The target was an AAA family ATPase from Streptococcus.

Target sequence: MKIQLIGYAGAGKSTLAKKLARYYQIPFCHLDNIQFLPNWKSQSAENFNKILDLFLNNHDSWVIDGNYSKYHFNRRLEEADCIIFMNFPAYLSFFRVLKRYLRYRGHSRPDMAEGCLEKLDWEFIWRILYRGRNKKKRTIFEKICKDYSSKMVILKNQKEIDDFLKQQKIAES

Starting nanobody, numbered sequentially along its chain: QLQLVESGGGLVQAGGSMRLSCAASRNIPIQLWGWHRQAPGKQRELVAKIDVSETYYADSVKGRFTISRDNTKNTVYLQMNSLKVEDTAVYYCAATSFGLGGQYWGQGTQVTVSS

Backbone model:
Amino acid sequence: MKIQLIGYAGAGKSTLAKKLARYYQIPFCHLDNIQFLPNWKSQSAENFNKILDLFLNNHDSWVIDGNYSKYHFNRRLEEADCIIFMNFPAYLSFFRVLKRYLRYRGHSRPDMAEGCLEKLDWEFIWRILYRGRNKKKRTIFEKICKDYSSKMVILKNQKEIDDFLKQQKIAES
Amino acid sequence: QLQLVESGGGLVQAGGSMRLSCAASRNIPIQLWGWHRQAPGKQRELVAKIDVSETYYADSVKGRFTISRDNTKNTVYLQMNSLKVEDTAVYYCAATSFGLGGQYWGQGTQVTVSS
């Protein structure tokens, strides 16, 4: 079984990938662990390709977490038996940040100026989330969904992740 | 290890309806069901797909075909309405199971639409 996870940051992709690899007892590769060396030094492109090539050649089953479209991407997508696309809408990321902010206010001392800092933080957070989903990234994911629709599983929120995991446990009972 | 048993195929007149069924031989989780078809002289094509939350339909069948699943019976269905002669093909059920490490195929069922 070969499973490729792709998607936007902050969607719980890494957590899901680890759960699948542990549950099915198959090798796990988190591509960020190849890219970043100690002290946040970057892996060379040549070494990244060699390490990933070795991993792909030495395992008949795997779970890979990470986009990294420069590095054996077409091979990973073609070899995958299933591609899991974590397609969380930006507004869900935004509501998660909002819930955290409101929870902090519930524990903070009184007397913030009415709404001023909240408006500024809100607009700043919204701009960051919006920029993290640029047209180039969306176009890449749209092409993958079109080209690999027959083996694509799309998860759009936490409920769908939970339902997906629950469905895996039905055979155990 | 997993056997997929297709049923419901046969001969039908154009404009008619038909329902295909595909049952897995084991009670094991299926993450992805698909219906594919292969007309004579053509490549096998995806007709419909269902996962946890999404369905997909080929443009040629959109609005006429409906895929559904029954997890308690480990069965997938394809309801085919407003059938056309162009829908004549061998229809194959496909299932992806993580627990069994791959994708599994049925042997196919013939659907013939006569004018």

All structures and effects on binding described here were predicted by computer, not measured in a laboratory.

## Gly99 to Trp

The first mutant changed the nanobody's Gly99, a CDR3 residue that only grazed target Tyr24, to Trp. The result was a predicted loss against the starting design. The mutant could not be placed reliably on the target, so the cause is uncertain, though the loop may have lacked room for so large a ring.

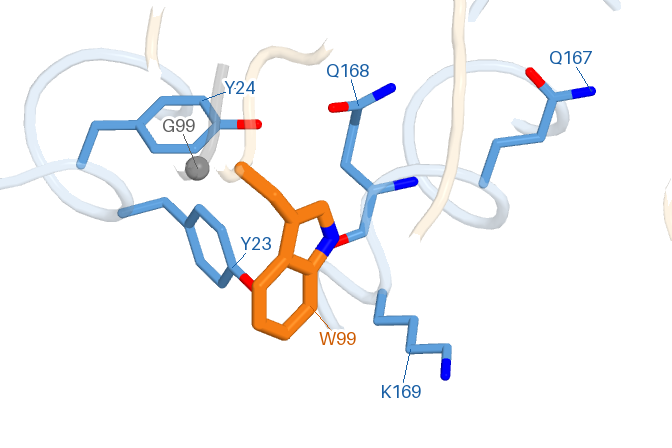
Gly99 to Trp, with the old residue in gray, the new one in orange and target residues, including Tyr23, Tyr24 and Gln168, in blue. Only one of the repeated predictions is pictured each time, with dashes for its possible hydrogen bonds; a bond that most other predictions lack is treated as absent in the text.

## Gly101 to Asn

Further along CDR3, Gly101 brushed target Met1 and Asp81. Changing it to Asn was predicted to diminish binding. No dependable binding geometry emerged, perhaps because the loop relied on the backbone freedom of glycine.

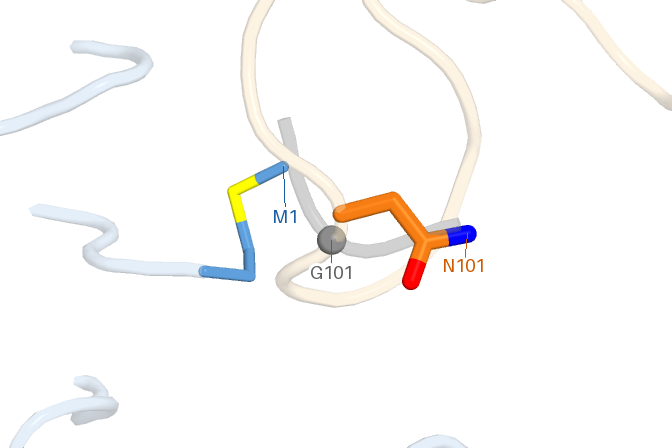
Gly101 to Asn, overlaid on the earlier design's pose, beside target Met1.

## Asn27 to Leu

In CDR1, Asn27, which made glancing contact with target Ala171, became Leu. The modelled interface deteriorated. The nanobody's position was too uncertain to show why a hydrophobic side chain fared worse than a polar one here.

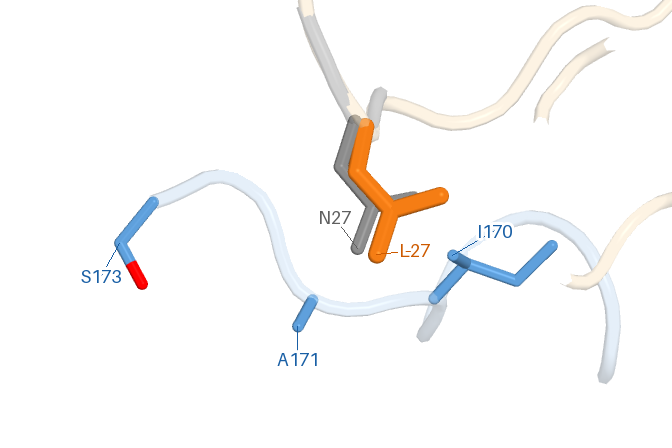
Asn27 to Leu, with target Ile170, Ala171 and Ser173.

## Phe98 to Leu

Phe98 in CDR3 nestled among target Met1, Ile3, Leu20, Tyr24, Cys82, Ile84 and Phe164. Replacing it with Leu brought a predicted loss and left no well-defined complex. Leucine is also nonpolar, but it probably filled this largely hydrophobic pocket less well than the aromatic ring.

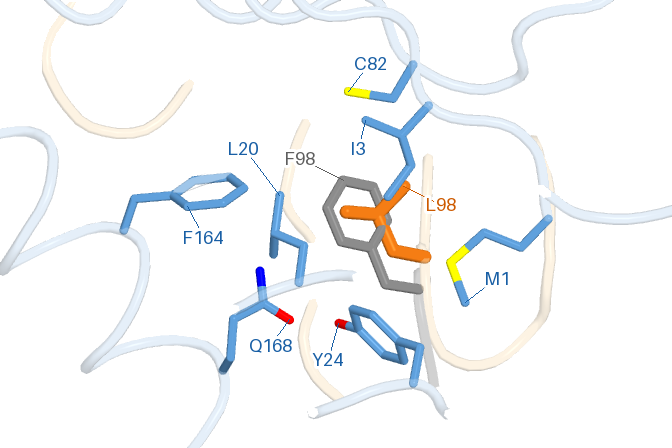
Phe98 to Leu among target residues including Ile3, Leu20, Tyr24 and Phe164.

## Tyr56 to Arg

With the starting design still in front, Tyr56 in CDR2, lightly touching target Ser149, was changed to Arg. The modelled interface improved, and this mutant became the current lead. Arg56 found no stable partner, while the nanobody's Lys49 lost its hydrogen bond to the backbone of target Ser149 and its packing against Ser150. These contacts did not explain the gain.

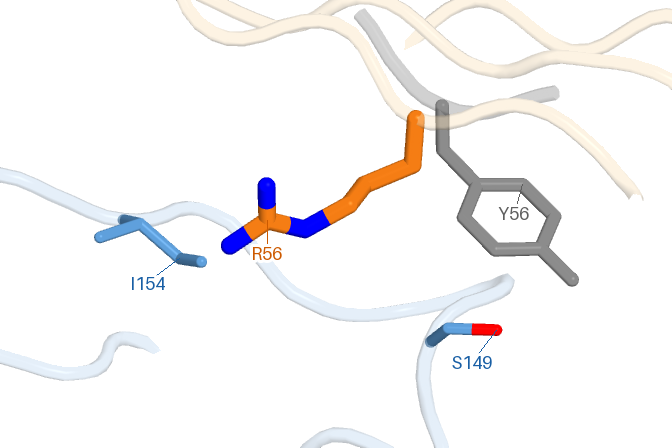
Tyr56 to Arg, with target Ser149 and Ile154.

## Thr96 to Ile

Thr96 in CDR3 just reached target Met1 and Asp81. Changing it to Ile was predicted to boost binding, and the change joined Arg56 in the current lead. Ile96 rested against target Lys151, and the nanobody's Leu32 picked up contact with target Val153. Lysine carries its charge on a long hydrocarbon stem, which may have suited isoleucine better than the smaller, polar threonine.

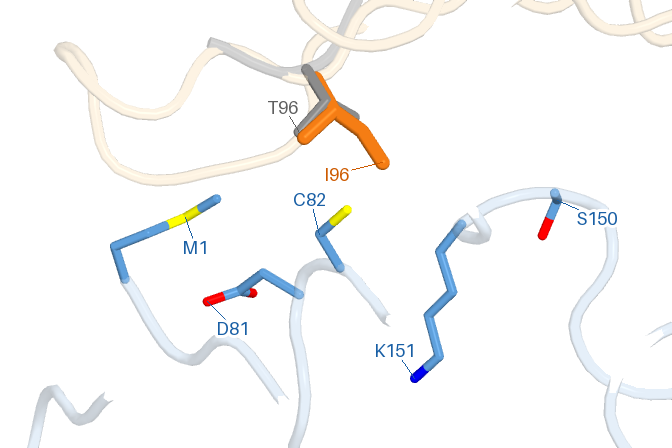
Thr96 to Ile, with target residues including Met1, Asp81 and Lys151.

## Phe98 to Leu, with Arg56 and Ile96

Phe98 to Leu was next tried on the current lead, where the ring occupied the same pocket as before. It gave a predicted loss. Leu98 kept target Met1, Ile3, Tyr24, Cys82 and Phe164 but fell short of Leu20 and Ile84, suggesting an underfilled pocket. Other contacts came and went, with the nanobody's Pro29 and Gln31 both losing their packing against target Gln168.

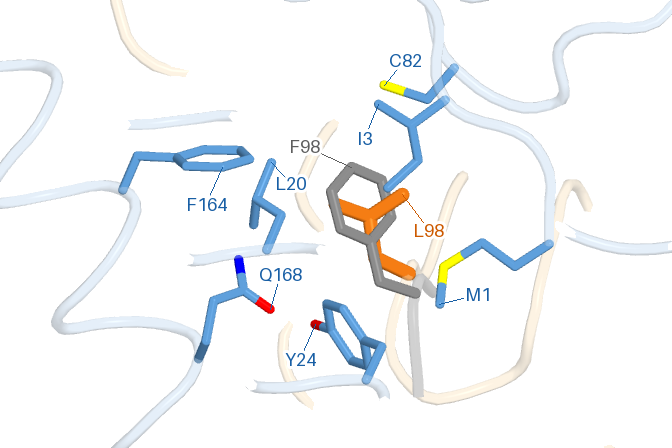
Phe98 to Leu, with target residues including Met1, Ile3, Leu20 and Cys82.

## Gly101 to Tyr

The nanobody's Gly101, still skimming target Met1 and Asp81, became Tyr. The modelled interface deteriorated sharply. Tyr101 lay against target Met1 and hydrogen-bonded to the backbone of Tyr24, but the nanobody's Gln31 lost its hydrogen bond to target Gln168. As with Asn, adding a side chain here may have disturbed the loop's fit.

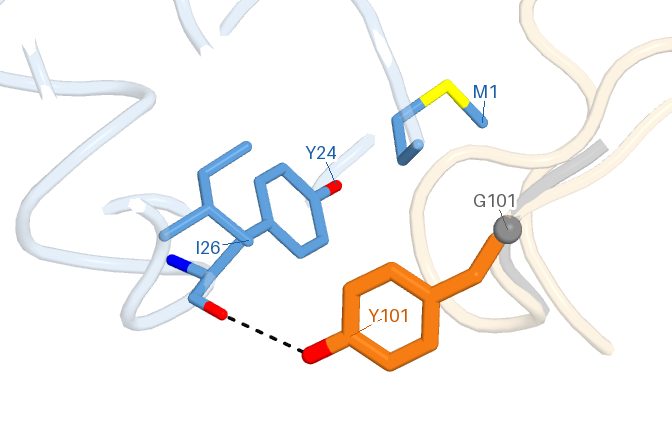
Gly101 to Tyr, with target Met1, Tyr24 and Ile26.

## Ser53 to Asp

Ser53 in CDR2 hydrogen-bonded to target Glu160. Swapping it for Asp produced a large predicted loss, with no trustworthy placement of the nanobody. Charge repulsion is a likely reason, since the change put a carboxylate near the target's acidic Glu160 and Asp163.

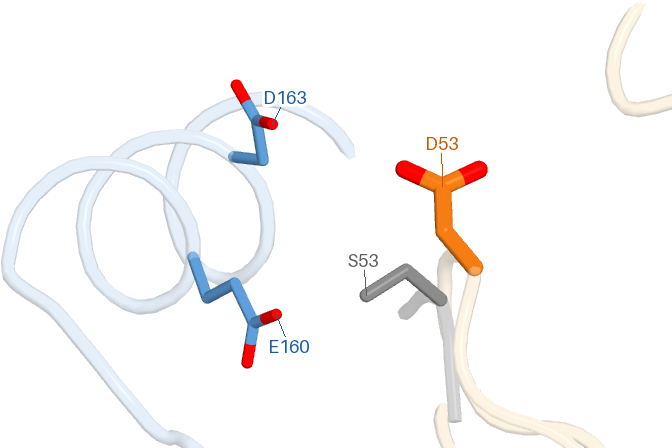
Ser53 to Asp, superimposed on the earlier design's pose, with target Glu160 and Asp163.

## Glu54 to Asn

Next door in CDR2, Glu54 leaned on target Ile154 and formed a salt bridge with Lys156. Changing it to Asn gave a predicted gain and was carried forward. Asn54 stayed against target Ile154 and hydrogen-bonded to its backbone, as well as to Lys156 and Glu160, although the nanobody's Leu32 let go of target Val153. A neutral amide both donates and accepts hydrogen bonds, which plausibly suited a patch bearing both charges.

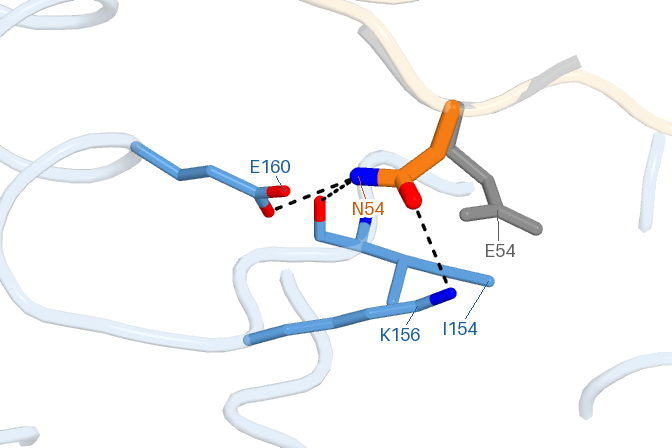
Glu54 to Asn, with target Ile154, Lys156 and Glu160.

## Leu32 to Ile

Leu32 in CDR1, which sat against target Lys151 and Met152, was changed to Ile. Predicted binding was essentially unchanged, and the current lead kept Leu. Ile32 held both contacts and added target Val153, but the nanobody's Asn54 lost its hydrogen bonds to the target. The two effects may have cancelled out.

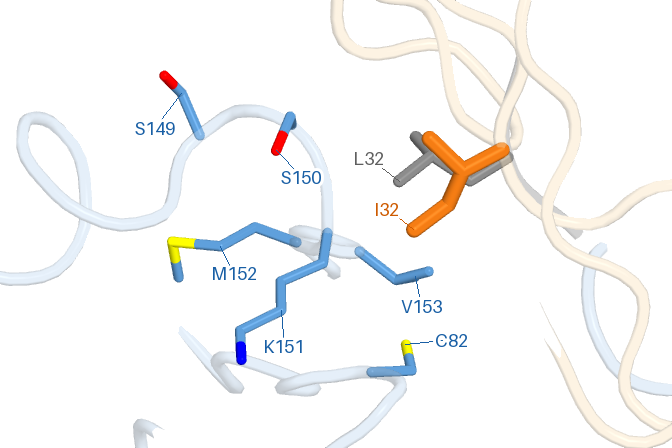
Leu32 to Ile, with target residues including Lys151, Met152 and Val153.

## Gln31 to Tyr

Gln31 in CDR1 lay against target Phe164 and Gln168 and hydrogen-bonded to the latter. Tyr in its place was predicted to diminish binding greatly. The complex had no reliable arrangement, but a bulky, rigid ring probably could not reproduce glutamine's fit against this target helix.

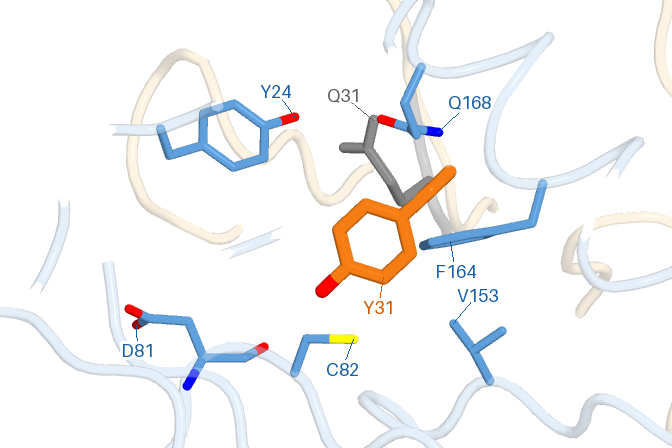
Gln31 to Tyr, with target residues including Val153, Phe164 and Gln168.

## Phe98 to Ser

This mutant changed the nanobody's Phe98, in the pocket lined by target Ile3, Leu20, Ile84 and their neighbours, to Ser. A large predicted loss followed, and the binding geometry became uncertain. A small polar side chain would be expected to leave the pocket much emptier than leucine did.

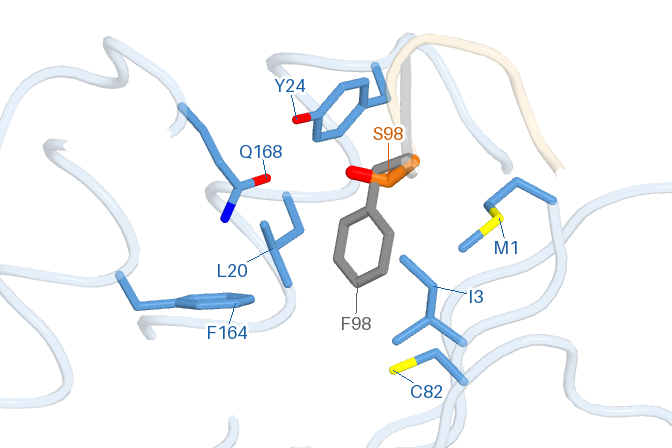
Phe98 to Ser, overlaid on the earlier design's pose, with target residues including Ile3, Leu20 and Phe164.

## Pro29 to Ile

Pro29 in CDR1 contacted target Gln167 and Gln168. When it became Ile, the modelled interface deteriorated. Ile29 touched the same residues, while the nanobody's Leu32 lost contact with target Met152. Proline's rigid ring may have helped hold the loop in shape.

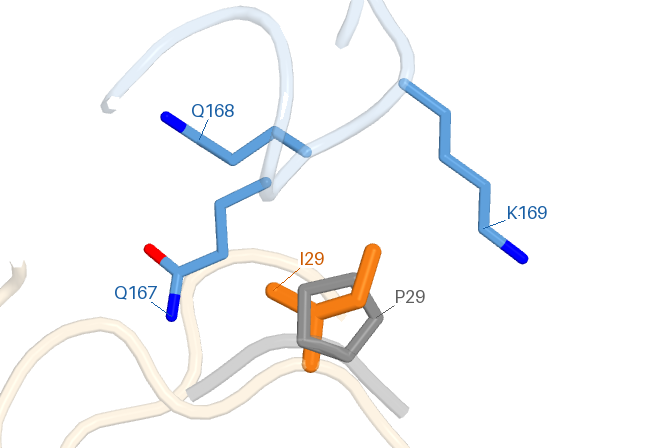
Pro29 to Ile, with target Gln167, Gln168 and Lys169.

## Arg56 to Glu

In the current lead, Arg56 made only faint contact with target Cys145, Lys146 and Ser149. Changing it to Glu was predicted to boost binding, and this mutant took over as the current lead.

Glu56 hydrogen-bonded to target Ser149, and the nanobody's Lys49 settled against that serine and regained the bond to its backbone. The backbone of the nanobody's Ile30 also bonded to target Gln167, while Ser53 lost its bond to target Glu160. Glutamate may have offered the serine a better hydrogen-bond acceptor than either Tyr or Arg could.

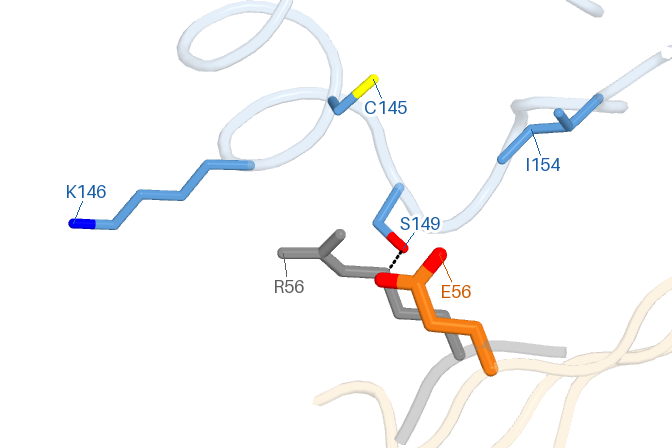
Arg56 to Glu, with target Cys145, Lys146, Ser149 and Ile154.

## Gln31 to Pro

The nanobody's Gln31, still touching target Phe164 and hydrogen-bonded to Gln168, became Pro. The predicted loss was large. Pro31 kept only the packing against target Gln168. The nanobody's Ile30 and Val52 also lost their contacts with target Gln167, and Phe98 no longer reached target Ile84. Like Tyr, proline lacks glutamine's side-chain amide, and it may also have bent the loop.

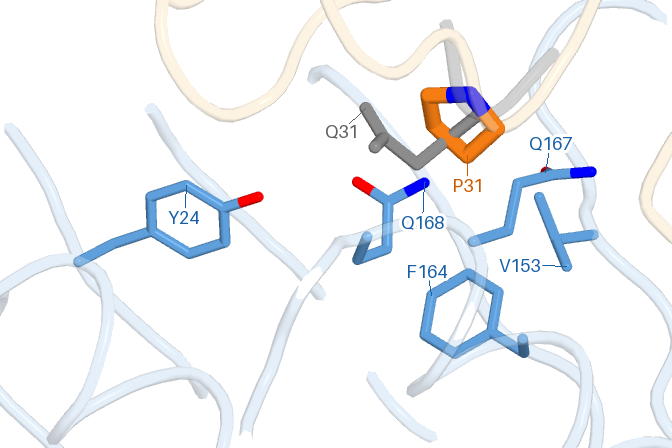
Gln31 to Pro, with target residues including Phe164, Gln167 and Gln168.

## Ile30 to Glu

Ile30 in CDR1, whose backbone hydrogen-bonded to target Gln167, was changed to Glu. The modelled interface deteriorated severely, leaving no credible docked structure. A backbone contact alone does not explain this, but the hydrophobic side chain may have supported the loop in a way a charged one could not.

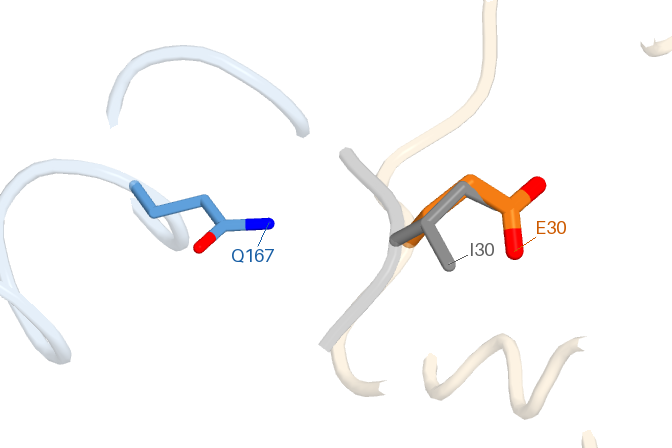
Ile30 to Glu, beside target Gln167.

## Phe98 to Leu, with Asn54, Glu56 and Ile96

Phe98 still touched the whole of its pocket in the current lead when it was again changed to Leu. The outcome was a predicted loss. Leu98 retained target Met1, Ile3, Tyr24 and Cys82 but missed Leu20, Ile84 and Phe164. The nanobody's Ser53 traded packing for a hydrogen bond with target Glu160, while Ile30 and Val52 lost hold of target Gln167. Once more, leucine appeared too small for the pocket.

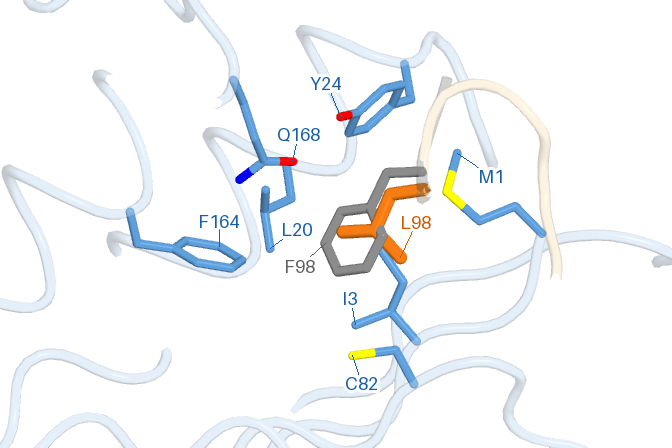
Phe98 to Leu, with target residues including Leu20, Tyr24, Cys82 and Phe164.

## The best design

The top-ranked nanobody carried Glu54 to Asn, Tyr56 to Glu (by way of Arg) and Thr96 to Ile. Together they gave a large predicted gain over the start, with a confidently modelled interface.

Final sequence: QLQLVESGGGLVQAGGSMRLSCAASRNIPIQLWGWHRQAPGKQRELVAKIDVSNTEYADSVKGRFTISRDNTKNTVYLQMNSLKVEDTAVYYCAAISFGLGGQYWGQGTQVTVSS

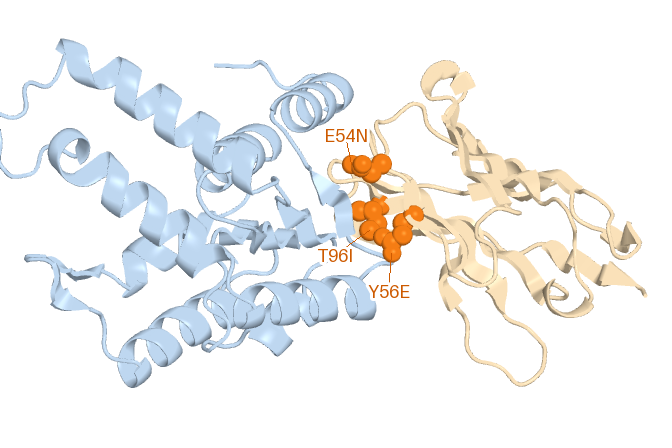
The final complex, with the target in pale blue, the nanobody in pale orange and its changed side chains, Asn54, Glu56 and Ile96, as orange spheres.

## What this target wants from a binder

In CDR3, the predictions favored a large aromatic side chain at position 98 to fill the hydrophobic pocket around target Ile3, Leu20, Ile84 and Phe164. Phe beat Leu in every background tried, and beat Ser by a wide margin. Nearby, nonpolar Ile96 suited target Lys151.

In CDR2, they favored polar groups matched to their neighbours: a small hydroxyl at 53 beside target Glu160, a neutral amide at 54 by target Lys156 and Glu160, and Glu at 56 for target Ser149. The nanobody's Lys49 and Asp51 bonded to the target's backbone, and its Val52 and framework Leu46 added packing, though none of these was varied.

In CDR1, the preferred run was Pro29, Ile30 and Gln31, set against the target helix bearing Phe164, Gln167 and Gln168. Position 32 accepted either Leu or Ile.

The predictions argued against shrinking the binder's Phe98, putting an acid at 30 or 53, or trading Gln31 for Tyr or Pro. They also disfavored Leu at 27 and the larger residues tried in place of Gly99 and Gly101, so a position that hardly touches this target should not be assumed free to change.